# Editing a minibinder against dTTP/UTP pyrophosphatase

The target is a bacterial dTTP/UTP pyrophosphatase.

Target sequence: MILASKSPRRKALLEELKWEFLVVEANIDEDRPAHLVKKEHAEYLSIKKAAAILIDSERDIVVAADTVVYLGESHLGKPENLPEARTMLNSLSGKRHEVITGVTMRTLRRTITFSCVTEVQFAILSKDDIETYIEEYNPYDKAGSYGIQELITPDGERIGPLKIDKVVGSYTNVMGLPINELQGEMKGFSIPK

Starting binder: MSERQRLLDELFAAWSAAGGSIEELQDAMTLWGEALREADRTGSEEPLRRVVDDFKRKHGLPR

In silico complex, binder last:
Amino acid sequence: MILASKSPRRKALLEELKWEFLVVEANIDEDRPAHLVKKEHAEYLSIKKAAAILIDSERDIVVAADTVVYLGESHLGKPENLPEARTMLNSLSGKRHEVITGVTMRTLRRTITFSCVTEVQFAILSKDDIETYIEEYNPYDKAGSYGIQELITPDGERIGPLKIDKVVGSYTNVMGLPINELQGEMKGFSIPK
Amino acid sequence: MSERQRLLDELFAAWSAAGGSIEELQDAMTLWGEALREADRTGSEEPLRRVVDDFKRKHGLPR
Repeated sequence: MILASKSPRRKALLEELKWEFLVVEANIDEDRPAHLVKKEHAEYLSIKKAAAILIDSERDIVVAADTVVYLGESHLGKPENLPEARTMLNSLSGKRHEVITGVTMRTLRRTITFSCVTEVQFAILSKDDIETYIEEYNPYDKAGSYGIQELITPDGERIGPLKIDKVVGSYTNVMGLPINELQGEMKGFSIPK
Repeated sequence: MSERQRLLDELFAAWSAAGGSIEELQDAMTLWGEALREADRTGSEEPLRRVVDDFKRKHGLPR
């Protein structure tokens, strides 16, 4: 099995399934056709990542994933700097947003793509808490300028400076890989045709 | 850039130009995988070129 990601979070999540795998980076242009939003945006990028991995054995399985954040119709990418991270977190304050991961499983015989959506709602965030979070956690590698792992446990216990009021759906999906859904999909995918 | 990578890029471009759905892209990737197996077995890239040409023809795109 090949994980088409260098994300430490995705690697750790896939390791929880006790699967043996290699890490290979998928270097792709992340531009998307304008008609693809939300689920289709994440699904497209996951397909493109999987397709970029060279496979030459019938036993090779590629797993690729891509995580996007949407506030309504607005895509929130990774912030380039402190002002951008601040703007994103201010925009999320007191609102519900969607975290969407597209996942593609690919062999020489099959390509299967699915997506998982988690709704996250922040409490109203103070300016001081936003500044504290950005300074201490450096969220520049994270879509939407935050990592759920730093803020709330899977059981819903607050552990960070940005208060999350509600999480509806998979917690691991927000971390970047919906492992329960992947495990379920992989059972049907691994059956030879 | 390899011939296979050029053909794959051409397939993605054709799909995008057709305003394609994710389901169509997924199906195209499955056909691509079948063509990869045939290309490896025969030593010819023609199976891959055929996938691209067939997609373009299905959607009325120039070859």

Every structure and binding outcome described here is predicted by computation, not measured.

## Helix 2 along the target's loops and strands

Problem: In the binder's helix 2, Leu36 packs against the target's Leu108. What follows from changing Leu36 to Met?

Solution: Predicted affinity falls sharply. Met36 finds no stable contact, so branched leucine probably fits this hydrophobic spot better than a flexible, unbranched chain.

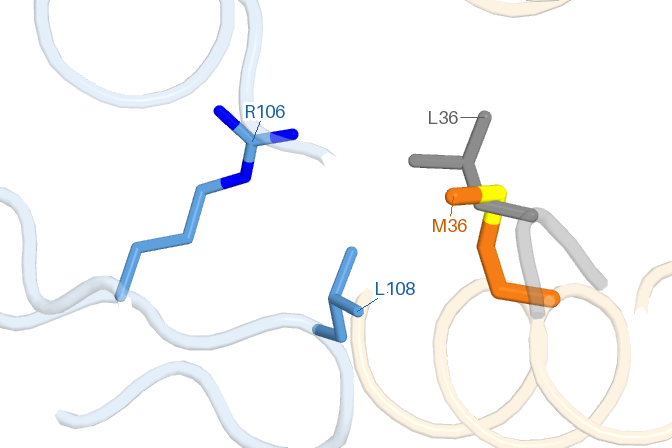
Leu36 to Met near Arg106 and Leu108, with the old side chain gray, the new one orange and target residues blue. Each close-up shows one of several predicted models, with close polar atoms joined by dashes; only those that persist from model to model count as bonds in the text.

Problem: Binder Gly33 grazes the target's Leu108. How does Gly33 to Ser fare?

Solution: The edit is predicted to destabilize the complex greatly. Ser33 rests against target Arg109, but even a small side chain may crowd the helix's approach to this loop.

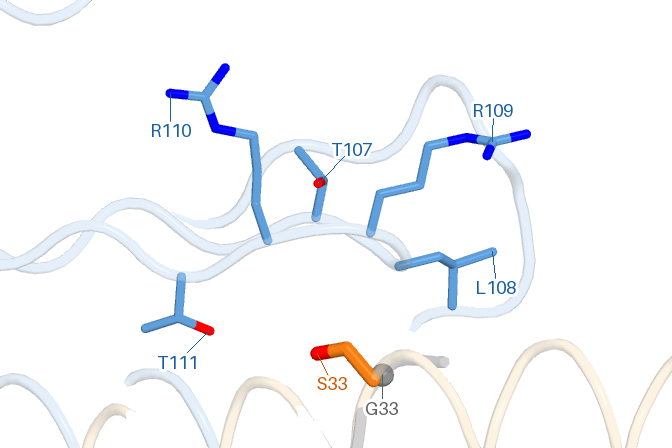
Gly33 to Ser beside target Leu108, Arg109 and Thr111.

Problem: Binder Asp40, in helix 2, has no lasting target contact. What does Asp40 to Gln do?

Solution: Predicted binding is improved, and this becomes the best design so far. Gln40 packs against target Asp56, probably because a longer, neutral side chain can approach a carboxylate that would repel aspartate.

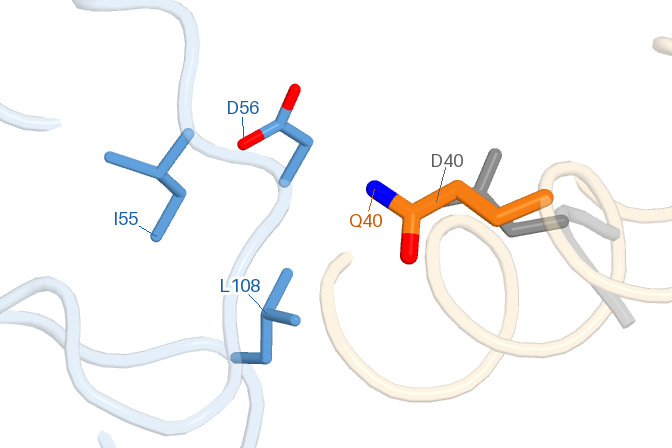
Asp40 to Gln near target Ile55, Asp56 and Leu108.

Problem: With Gln40 in place, binder Gly33 still brushes target Leu108. What does Gly33 to Ser do here?

Solution: Predicted binding is reduced. Ser33 packs on Leu108 and binder Ser16 gains target Pro33, but binder Leu36 loses Leu108 and binder Arg37 stops packing on Arg109. Serine seems to displace its neighbours.

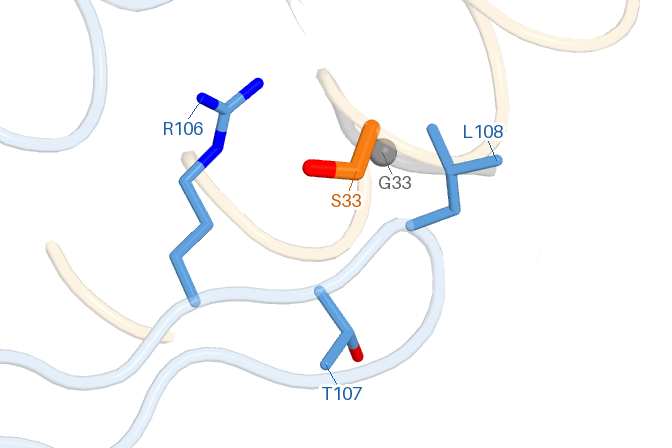
Gly33 to Ser beside target Arg106, Thr107 and Leu108.

Problem: Binder Gln26 lightly touches the target's Ile47 and strand residues Thr111, Ile112 and Thr113. What about Gln26 to Asn?

Solution: Predicted binding is essentially unchanged, and Gln26 stays. Asn26 hydrogen-bonds to Thr113, suggesting that either amide suits this polar spot.

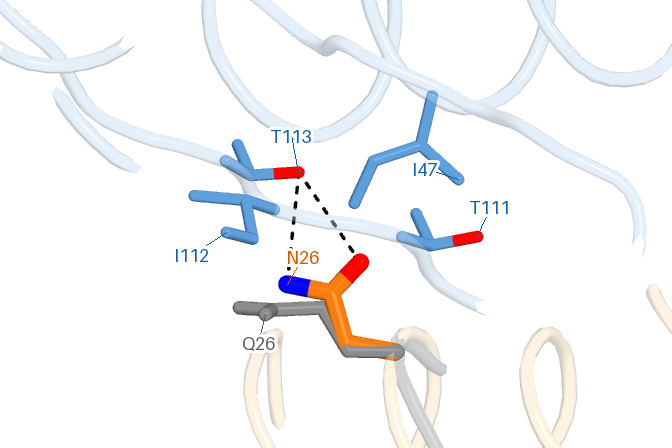
Gln26 to Asn facing target Ile47, Thr111, Ile112 and Thr113.

Problem: Binder Leu36 still packs on target Leu108. How does Leu36 to Met fare alongside Gln40?

Solution: The variant is inferior by the score. Met36 merely skims target Ile55, and the lost Leu108 contact again seems the likely cost.

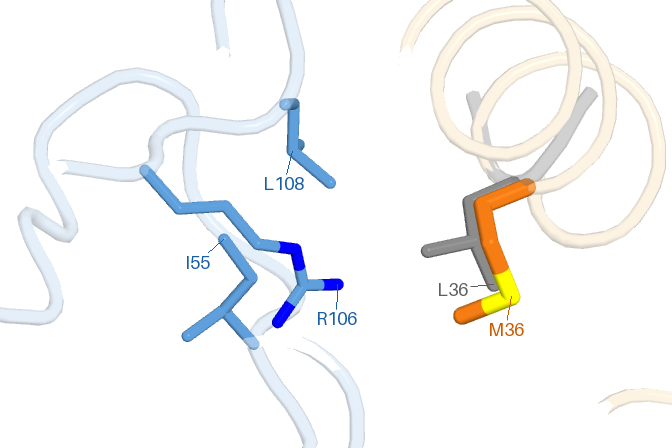
Leu36 to Met near target Ile55, Arg106 and Leu108.

## Helix 1, the connecting loop and the end of helix 2

Problem: In the binder's helix 1, Ser16 just reaches target Pro33. What happens on changing Ser16 to Phe?

Solution: The edit is predicted to be severely damaging. No reliable binding arrangement emerges, so contacts cannot explain the result, though the ring may be too bulky.

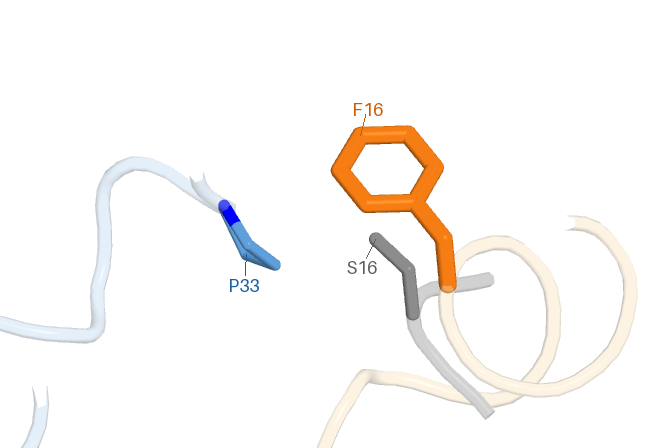
Ser16 to Phe near target Pro33.

Problem: Gly19, in the binder's loop, makes slight contact with target His35. What does Gly19 to Phe bring?

Solution: It is predicted to be tolerated, without a clear gain, and Gly19 stays. Phe19 lies against His35, a contact that apparently adds little.

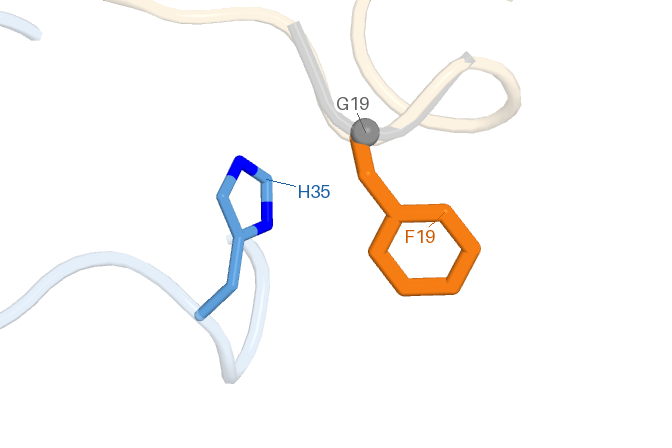
Gly19 to Phe beside target His35.

Problem: Binder Gln40 packs against target Asp56. How does Gln40 to His compare?

Solution: Predicted affinity drops steeply. His40 holds no contact, and binder Arg37 loses its salt bridge to target Glu58. The rigid ring probably cannot match glutamine's reach.

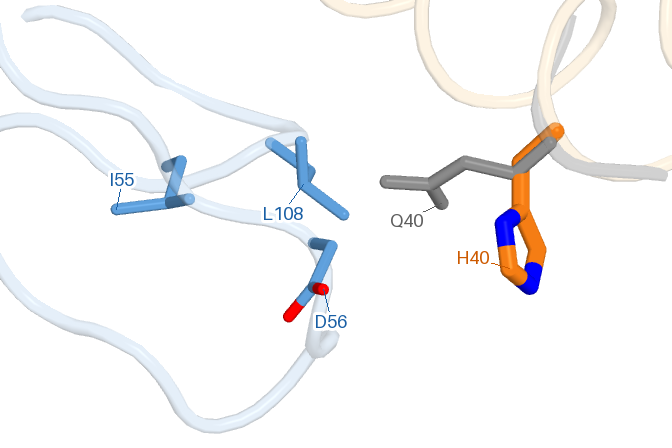
Gln40 to His near target Ile55, Asp56 and Leu108.

Problem: Binder Phe12, in helix 1, lies against Tyr44, Ile47, Lys48 and Ala51 of a target helix. What follows from Phe12 to Leu?

Solution: Predicted binding is greatly reduced. Leu12 keeps only Lys48, probably being too small to cover the patch. The backbone of binder Gly19 gains a hydrogen bond to His35, but binder Leu36 and Arg37 lose their packing on Leu108 and Arg109, respectively.

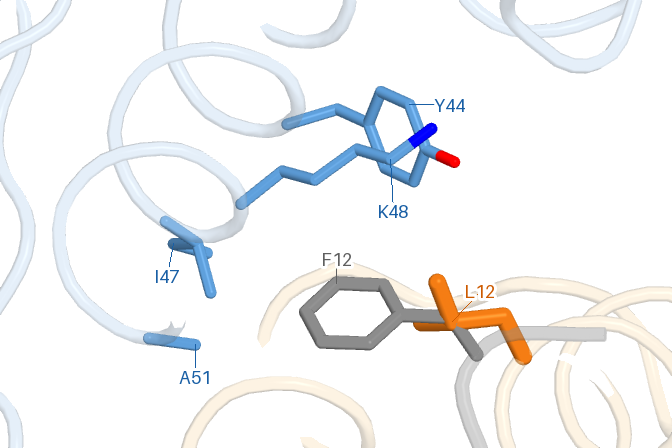
Phe12 to Leu against target Tyr44, Ile47, Lys48 and Ala51.

Problem: Binder Thr42, at the end of helix 2, has no consistent target contact. What does Thr42 to Gly change?

Solution: Predicted affinity holds about level, and Thr42 stays. Gly42 makes no contact either, so this position probably contributes little.

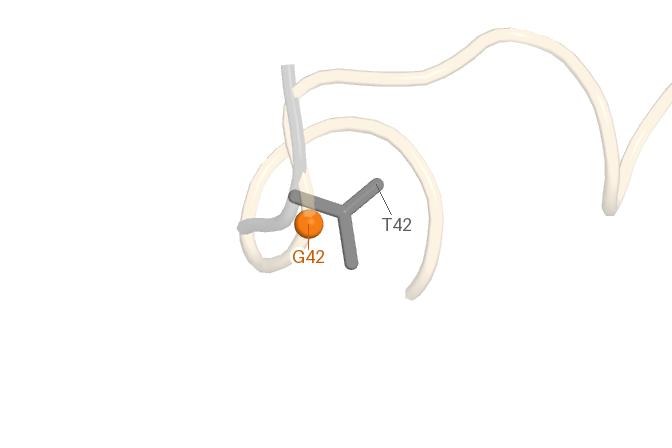
Thr42 to Gly, with no target residue close enough to draw.

Problem: The backbone of binder Gly20, in the loop, hydrogen-bonds to target His35. How does Gly20 to Ala fare?

Solution: It is predicted to destabilize the complex severely. Ala20 loses the bond and only grazes His35. The turn may need backbone angles that glycine adopts easily and alanine does not.

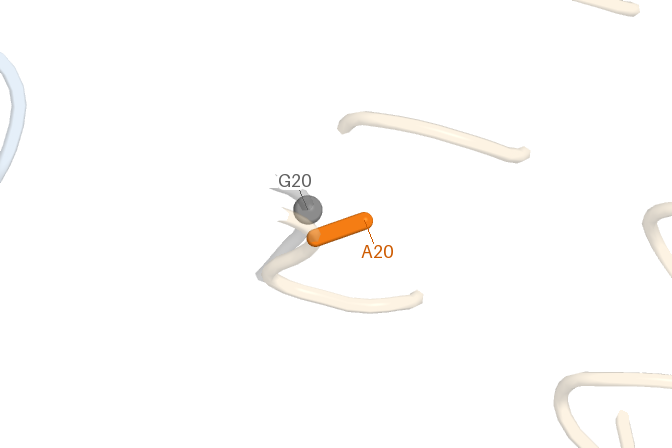
Gly20 to Ala, with no target residue close enough to draw.

## The middle of helix 2

Problem: Binder Met29 packs on the target's Ile47 and Thr111. What comes of Met29 to Val?

Solution: The edit is predicted to stabilize the complex and is carried forward with Gln40. Val29 keeps both contacts and adds Ala51 as the binder shifts, perhaps because compact valine lets the helix settle closer.

In helix 1, binder Gln5 gains a hydrogen bond to the backbone of target Asn27, Leu8 moves from Ala51 to Ala52, and Asp9 nears the like-charged target Asp29. Binder Trp15 loses Pro33, and Gly20 loses its bond to His35.

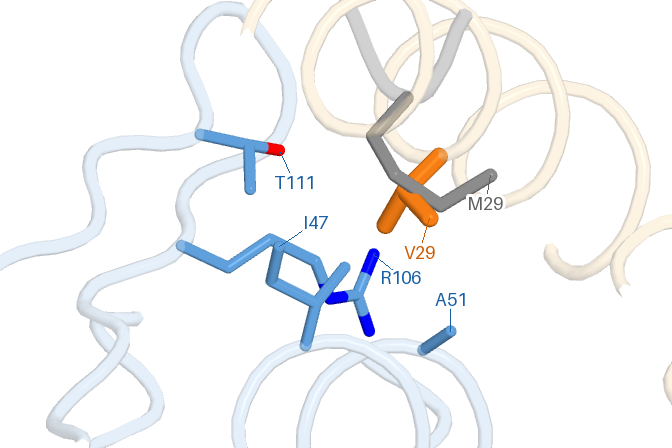
Met29 to Val among target Ile47, Ala51, Arg106 and Thr111.

Problem: Binder Gln26 now packs on target Thr111 and Thr113 and hydrogen-bonds to the latter. What does Gln26 to Ser do?

Solution: Predicted affinity falls. Ser26 touches only Thr111, and binder Val29 loses that threonine. Serine is probably too short to reach Thr113 as the amides can.

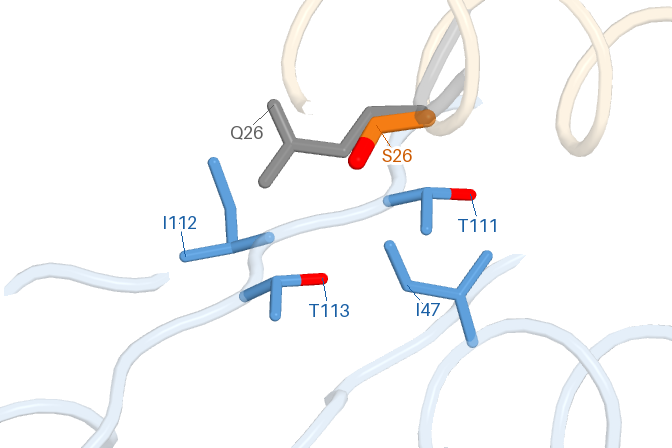
Gln26 to Ser facing target Ile47, Thr111, Ile112 and Thr113.

Problem: Binder Glu34 forms a salt bridge with target Arg109. What is the effect of Glu34 to Gln?

Solution: The edit is predicted to be advantageous and joins Val29 and Gln40 in the best design so far. Gln34 trades the bridge for a hydrogen bond to the backbone of target Leu108. Its amide can donate a bond, unlike a carboxylate, and this may outweigh a charge pair weakened by water.

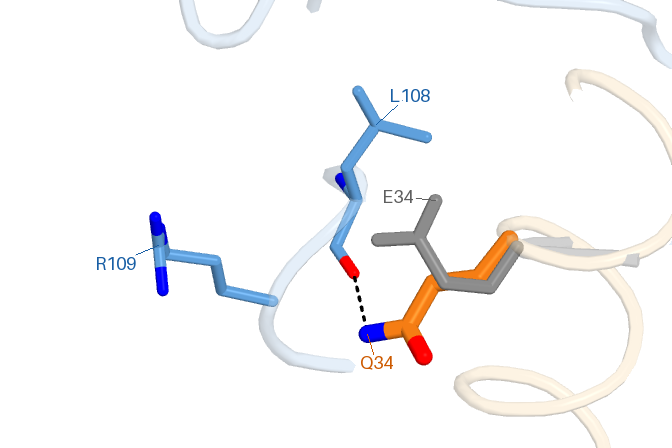
Glu34 to Gln beside target Leu108 and Arg109.

## Helix 1 against the target's helix and loop

Problem: Binder Phe12 still covers target Tyr44, Ile47, Lys48 and Ala51. How does Phe12 to Tyr compare?

Solution: Predicted binding is reduced. Tyr12 retains only Lys48, suggesting that its hydroxyl fits this largely nonpolar patch poorly. Binder Leu8 loses Ala52, and Asp9 leaves both Asp29 and its salt bridge with Lys48. Binder Trp15, Gly20 and Ile22 regain target Pro33, His35 and Glu40, respectively, apparently without making up the loss.

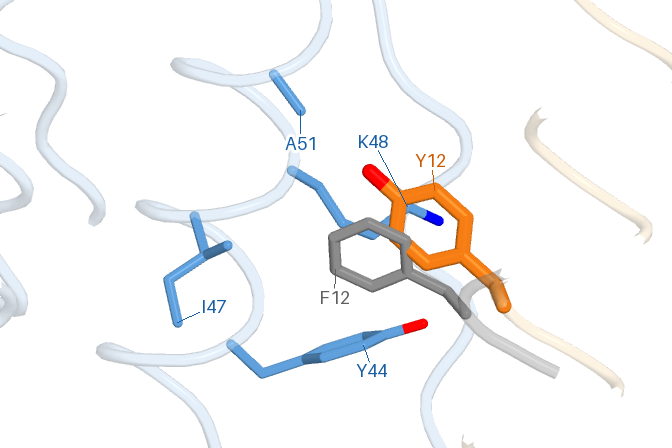
Phe12 to Tyr against target Tyr44, Ile47, Lys48 and Ala51.

Problem: Binder Ser16 now packs on target Pro33. What does Ser16 to Ala do?

Solution: Predicted binding is about the same, and Ser16 stays. Ala16 keeps the contact, so small size seems to matter more than the hydroxyl.

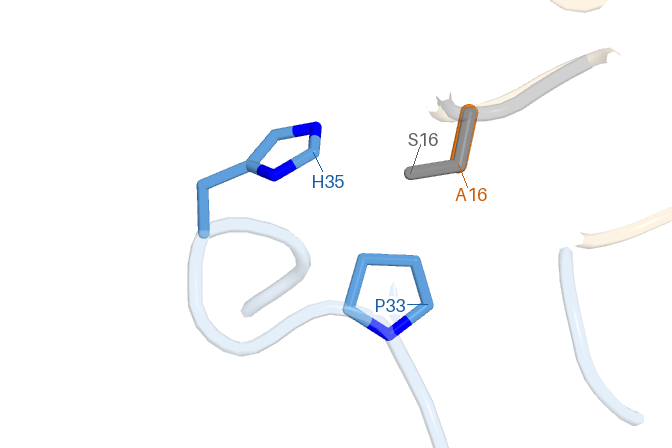
Ser16 to Ala near target Pro33 and His35.

## The whole interface

The best design overall combines Met29 to Val, Glu34 to Gln and Asp40 to Gln. Its predicted binding is greatly improved over the start, and its interface is modelled with confidence.

Final binder: MSERQRLLDELFAAWSAAGGSIEELQDAVTLWGQALREAQRTGSEEPLRRVVDDFKRKHGLPR

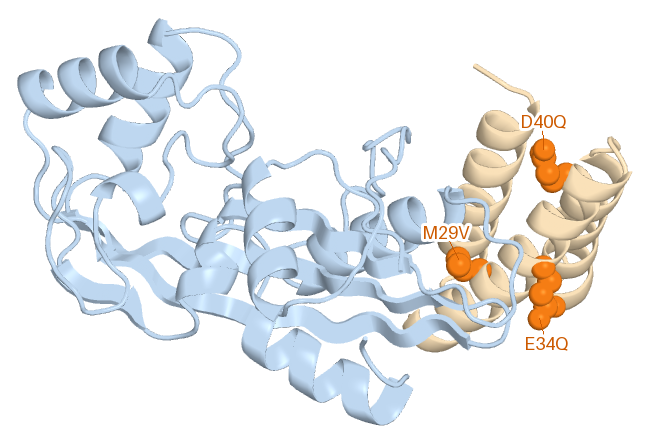
The final complex, with the target pale blue, the binder pale orange and side chains that differ from the start as orange spheres.

The predictions favor a hydrophobic centre on the target helix spanning Tyr44 to Ala52. Phenylalanine at binder position 12 and compact valine at 29 fit here, supported by Leu8, Trp15, Ile22, Leu25 and Trp32, which were not varied. Leucine is preferred at binder position 36, which finally rests on target Leu54.

Around this centre, they favor neutral amides on the binder: at 26 for target Thr113, at 34 for the Leu108 backbone, and at 40, which ends up on Leu54 near the acidic Asp56. Binder Arg37 and Arg41 form salt bridges with target Glu58 and Asp56, respectively.

On the binder, the predictions favor keeping glycine at 20 and 33 and a small residue at 16, while 19 and 42 accept the edits tried. They disfavor leucine or tyrosine at 12, phenylalanine at 16, serine at 26, methionine at 36, and aspartate or histidine at 40.